# Designing a minibinder against a YceI-like protein

The target is a lipid/polyisoprenoid-binding YceI-like domain-containing protein from Flavobacteriaceae.

Target sequence: MRTTFLTTFLVVVTLTLNAQSTWKLDLGHSSINFAVSHLVISETTGSFDQFDITATTGDNFNDPKFDVTIQTASINTKNSRRDDHLRADDFFGAEKYPNITFRSSSFEKTGEKTFALKGNLTIKGITKEVSFTGKLNGILKNDRGEKAGLKLTTTIDRTVFNVGKPGSASIGEEVEVTINLEMAKS

Starting binder: MTKEEAKELIKEIVEEYERLIEEEKEKLGENYDISEVRERVAKKYSGRELGEKLARVIMDLLNFGFAPEVKNVDAMPGDLFKFILKASEV

The predicted pose of the binder on its target:
Amino acid sequence: MRTTFLTTFLVVVTLTLNAQSTWKLDLGHSSINFAVSHLVISETTGSFDQFDITATTGDNFNDPKFDVTIQTASINTKNSRRDDHLRADDFFGAEKYPNITFRSSSFEKTGEKTFALKGNLTIKGITKEVSFTGKLNGILKNDRGEKAGLKLTTTIDRTVFNVGKPGSASIGEEVEVTINLEMAKS
Amino acid sequence: MTKEEAKELIKEIVEEYERLIEEEKEKLGENYDISEVRERVAKKYSGRELGEKLARVIMDLLNFGFAPEVKNVDAMPGDLFKFILKASEV
């Protein structure tokens, strides 16, 4: 009496839909700010007032990929002579290099609301990897849609991008960058 | 160069830079080329001791933070004056 149990191996292929969403910048509630430390006593602060950011991410903003374009000529330190000089060839060269760009390459959670974001920053045609410390402040969900609030910070050495001369008497080489974003789910 | 000679040269550079900027703004309005003005000033002083480097340091300070102190050389803090000279000696 040989009972051959043919065990049909049912392979259930679970199709996991990677629900990706695109999030768009709310420029009116967002800012890109910088501060350049002076070796003696003060800081010069400013912003780039025109930029666009898109993010593609999974649910709850979990693994976003950022694509950033900044209008170089939108630099604003509230001093017209300084802004003229910052747009000139020895600084940002805004006529030749109208855009500053960033494309993220990795995202890593570092805590419940905190993360590290790495990516390629291009200024004056020079591309360097930079790392941001980030915080997801929250996600607002309601009947009208979803918005995310984020804060990102980094420190950049301006001289690796040929933005101003090294060893300048008045301008530190480290630039503190603070980014505040509100982004809306498309 | 003596301290007095350096202070007089700083005064000359400040006056020439401010003059050229005003002149170019009158001609061209907001389209003036500050990088071109800076190169003209640097070239004007290239034959003086420390001259071109000192001019560039002074023009940077005028644009980026220390304008009142640099415009009033006789009241300039001694530490700032020493810093300017050291930055110009490279």

All structures and binding outcomes here are computed predictions, with no measurements behind them.

## Facing the target's helix

Binder N63 rests against target R81 and hydrogen-bonds to H85. Binder A87 grazes target A169, while binder V57 has no steady contact. Would you expect V57→A/N63→L/A87→V to loosen the binder's hold?

Prediction: Yes, the modelled hold loosens, and no reliable pose emerges. Leucine cannot keep the hydrogen bond, though any of the substitutions could be responsible.

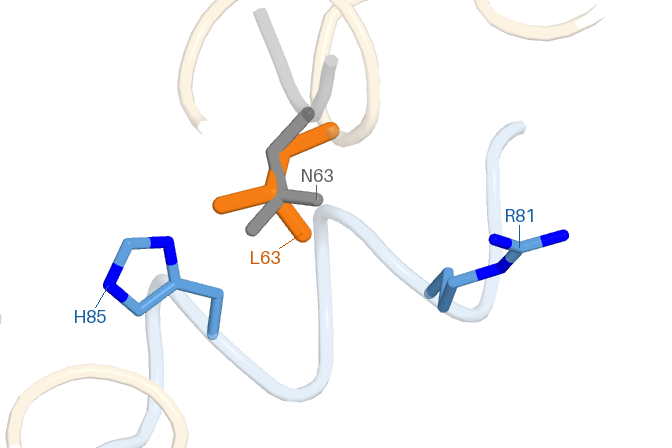
N63→L beside target R81 and H85, with the old side chain gray, the new one orange and target residues blue. Dashes in these pictures mark polar contacts in a single prediction; the description keeps to bonds found in a majority of the models.

Binder I34 lies against target R81, D84 and H85. Where does I34→E land relative to the incumbent, still the starting design?

Prediction: Below it, with no dependable placement. A carboxylate may be unwelcome beside the target's acidic D84.

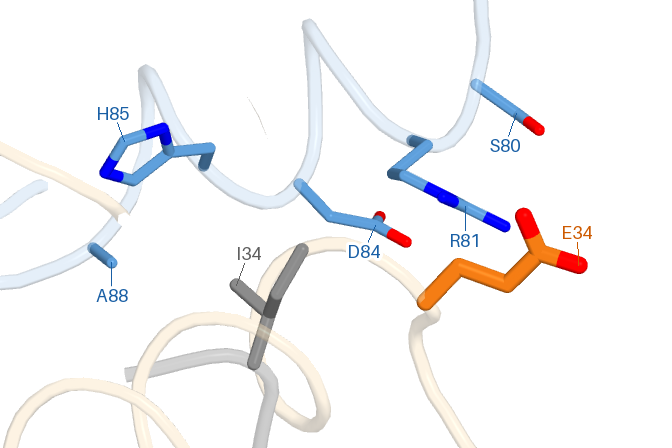
I34→E overlaid on the earlier pose, with target S80, R81, D84, H85 and A88.

Binder I21 leans on target R81, binder F83 meets target A169, and binder D60 brushes target H85, S168 and S170. Is binding better after I21→D/D60→M/F83→Y, or not?

Prediction: It is expected to be worse. The pose is uncertain, so contacts cannot show which substitution matters.

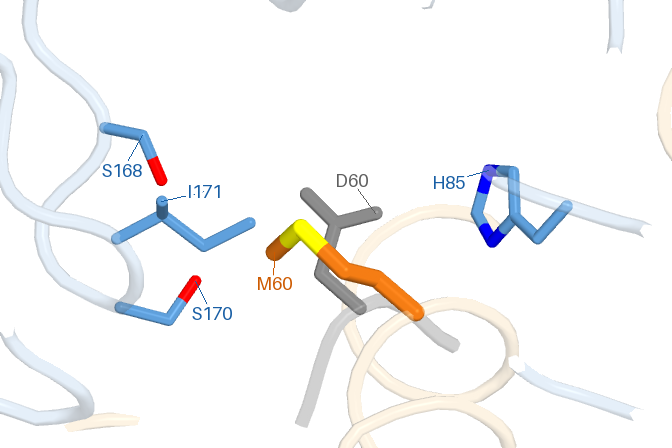
D60→M with target H85, S168, S170 and I171.

Binder R38 and N63 both hydrogen-bond to target H85, and the asparagine also touches target R81. Does R38→E/N63→K weaken or strengthen binding?

Prediction: It weakens computed binding, leaving no clear pose. Lysine may repel target R81, but its effect is not isolated.

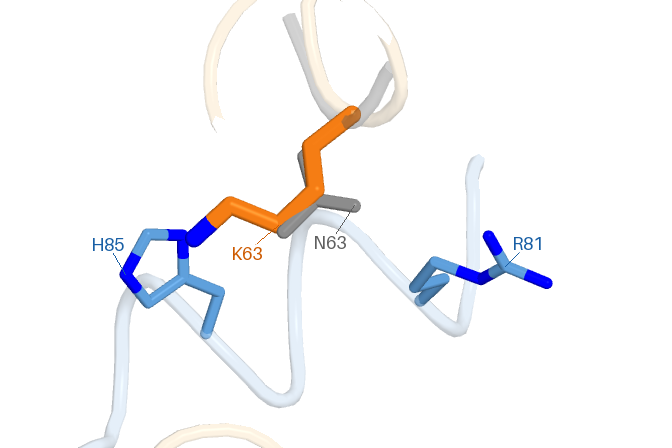
N63→K overlaid on the earlier pose, with target R81 and H85.

Would N63→D alone, at that same binder position beside target R81 and H85, help or hurt the interaction?

Prediction: It helps, and this design becomes the incumbent. Binder D63 keeps the hydrogen bond to target H85, adding a salt bridge to R81 and a backbone hydrogen bond with R82, although binder R38 loses its bond to the histidine. Aspartate probably suits the site by keeping asparagine's size while complementing arginine's charge.

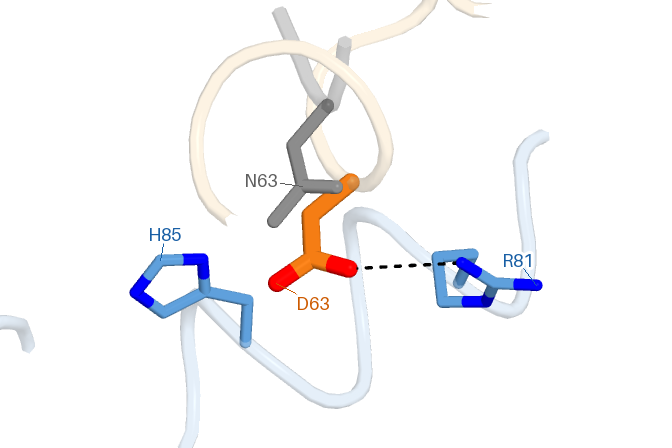
N63→D with target R81 and H85.

## Between the target's helix and loops

Binder I34 now sits against target R81 and D84, binder D60 lies near the like-charged target D90, and binder S88 has no steady partner. Is I34→S/D60→E/S88→A better, worse or a tie?

Prediction: Far worse, without a trustworthy pose. Losing isoleucine's packing may contribute.

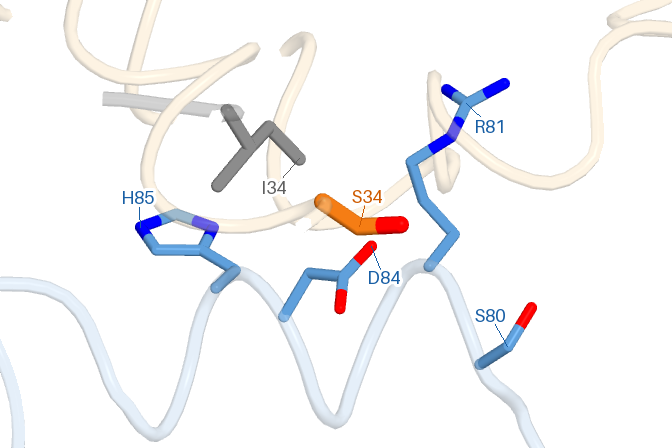
I34→S overlaid on the earlier pose, with target S80, R81, D84 and H85.

Binder K86, like S88, makes no lasting contact, whereas I34 touches the target's helix. Would you expect I34→S/K86→A/S88→A to loosen the hold?

Prediction: Yes, the modelled hold loosens greatly, and the placement is unresolved. This drop occurs with binder D60 intact, but its cause remains open.

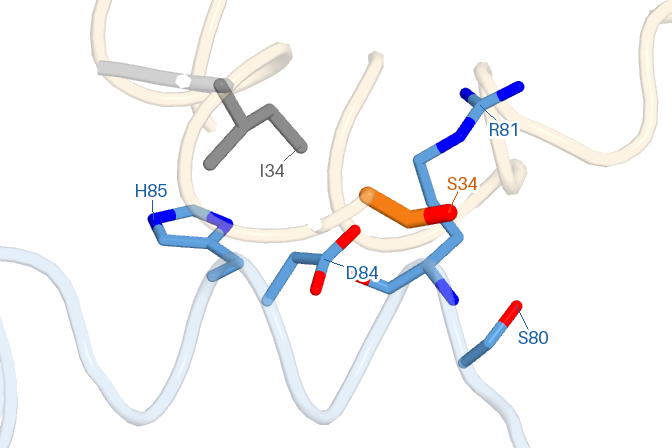
I34→S superimposed on the earlier pose, near target S80, R81, D84 and H85.

Binder A6 has no steady contact, and binder D60 still neighbors target D90. Where does A6→L/D60→E land relative to the incumbent?

Prediction: Far below it, with no reliable pose. Glutamate could preserve the repulsion, or the bulkier leucine could disturb the binder's fold.

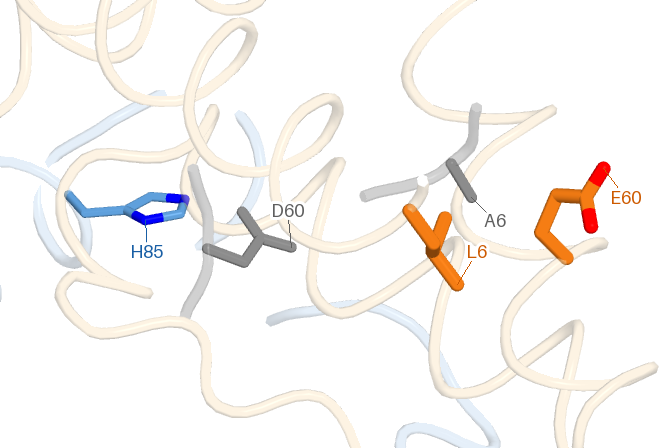
A6→L/D60→E overlaid on the earlier pose, with target H85.

Binder I21 and I34 both press against target R81, while binder D60 sits near target D90. Is binding better after I21→L/I34→S/D60→E, or not?

Prediction: It is expected to be far worse. No convincing pose forms, perhaps because both isoleucines beside the arginine change together.

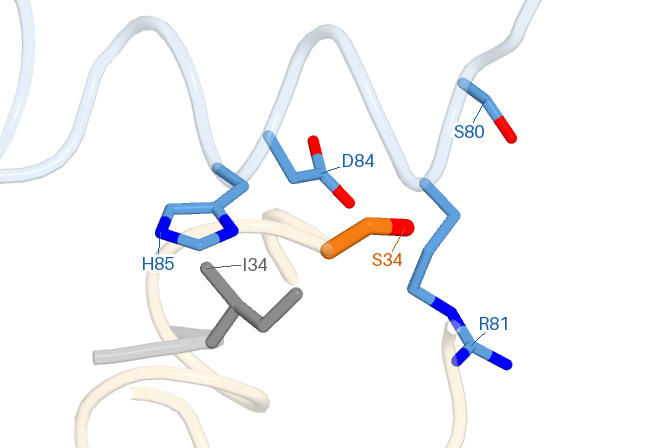
I34→S placed on the earlier pose, beside target S80, R81, D84 and H85.

Binder E18 forms a salt bridge with target R81, and binder I34 and D60 sit as before. Does E18→L/I34→S/D60→E weaken or strengthen binding?

Prediction: It greatly strengthens computed binding, and all three substitutions join D63 in the incumbent. Binder E60 hydrogen-bonds to target S168 and S170 and lies against I171, plausibly thanks to its longer reach. Binder L18 and S34 only skim the target. Elsewhere, binder K25 gains a salt bridge to target D84, and binder D33 meets target A88 and the backbone of D89.

I34→S/D60→E also appears in much poorer designs, so its value seems to depend on context. Releasing the salt bridge at binder position 18 may let the interface settle differently.

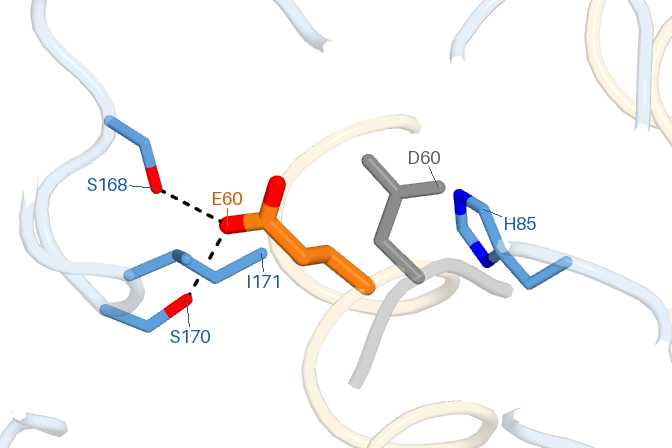
D60→E with target H85, S168, S170 and I171.

## The binder's first helix

Binder I21 no longer touches the target steadily. Would I21→L help or hurt the interaction?

Prediction: It hurts badly. Binder L21 grazes target R81, while binder D33 loses its contacts with target A88 and D89. Moving a side-chain branch may shift the binder's packing enough to disturb a contact loop.

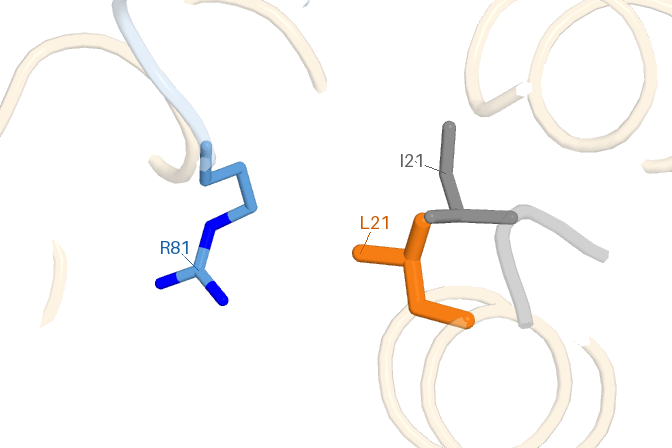
I21→L with target R81.

Binder I21, M76 and S88 all lack steady target partners. Is I21→L/M76→I/S88→A better, worse or a tie?

Prediction: Far worse. Binder E39 gains a salt bridge to target K165, and binder L61 meets target L39, but binder E60 and F66 lose their packing against target I171. Of the new side chains, only L21 brushes the target, at R81. Its effect alone makes it the likeliest cause.

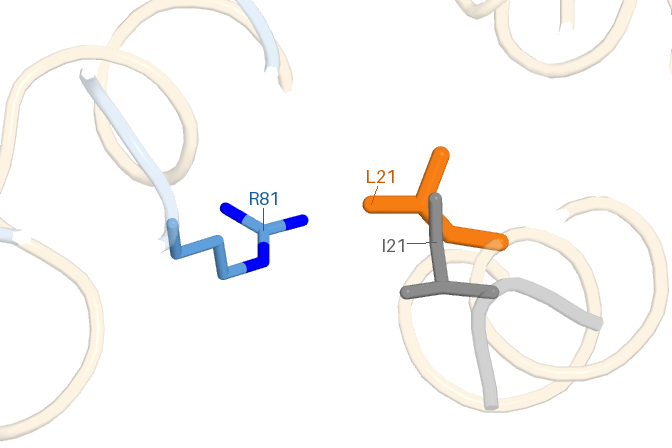
I21→L beside target R81.

## The interface core and its rim

Binder L18 grazes target R81, binder E60 bonds to target S168 and S170, and binder K82 has no steady contact. Would you expect L18→E/E60→D/K82→I to loosen the hold?

Prediction: Yes, the modelled hold loosens sharply, with no dependable pose. The shorter aspartate may miss the serines, although the other substitutions could also matter.

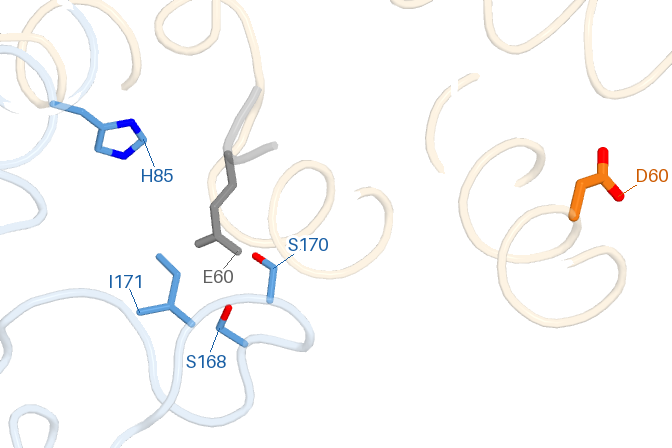
E60→D overlaid on the earlier pose, with target H85, S168, S170 and I171.

Binder F64 nestles among target R82, H85, L86, F91 and I171, while binder S34 skims target D84, H85 and A88. Where does S34→D/F64→L land relative to the incumbent?

Prediction: Far below it, with its placement uncertain. Leucine may underfill the aromatic ring's site, and aspartate may repel target D84.

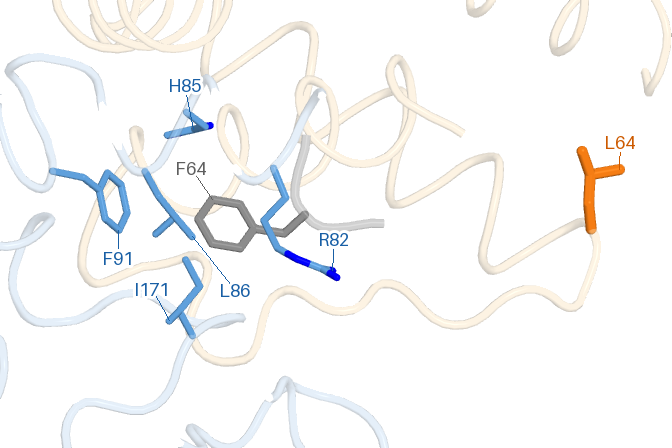
F64→L overlaid on the earlier pose, with target R82, H85, L86, F91 and I171.

Binder Y32 lightly touches target D84, as binder R56 does target K165. Is binding better after Y32→F/R56→Y, or not?

Prediction: Yes, it is expected to be better, and both substitutions are kept. Binder F32 settles against target D84, while binder Y56 only grazes target K165. Binder K25 and S34 gain hydrogen bonds to target S80 and the D84 backbone, respectively, though backbone bonds to target R82 disappear. Dropping the hydroxyl may allow closer packing, and removing a positive charge near lysine may help, but neither effect is isolated.

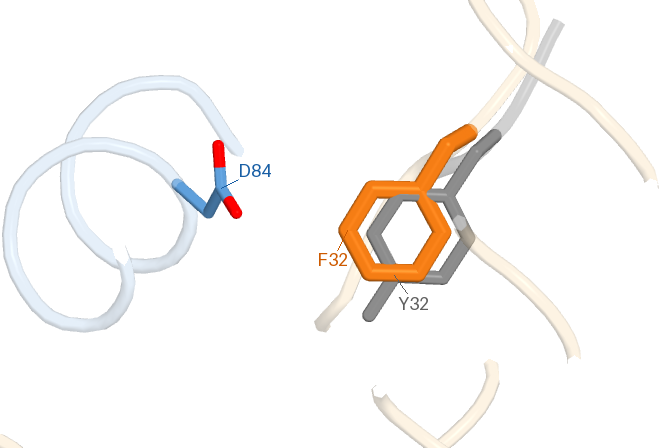
Y32→F with target D84.

## The whole interface

This last design is the best overall, predicted to be far better than the start. It carries E18→L/Y32→F/I34→S/R56→Y/D60→E/N63→D.

Final binder: MTKEEAKELIKEIVEEYLRLIEEEKEKLGENFDSSEVRERVAKKYSGRELGEKLAYVIMELLDFGFAPEVKNVDAMPGDLFKFILKASEV

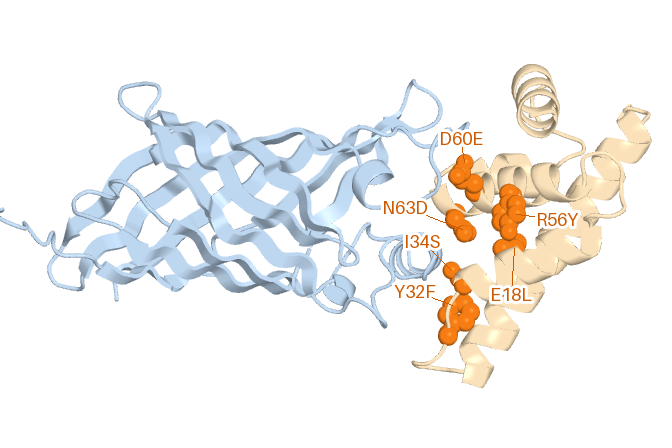
The final complex, with the target pale blue, the binder pale orange and side chains that differ from the start as orange spheres.

The predictions favor a short acid at binder position 63, facing target R81 and H85, and an aromatic ring at binder position 64, against target L86, F91 and I171. They favor glutamate at binder position 60, reaching target S168 and S170, when binder L18 and S34 accompany it. Around target D84, the preferred binder offers a lysine at 25, a phenylalanine at 32 and a small hydrogen-bond donor at 34.

The predictions argue against leucine at binder position 21 and an acid at 34. Less directly, since these come only in combinations, they also disfavor leucine or lysine at binder position 63 and leucine at 64.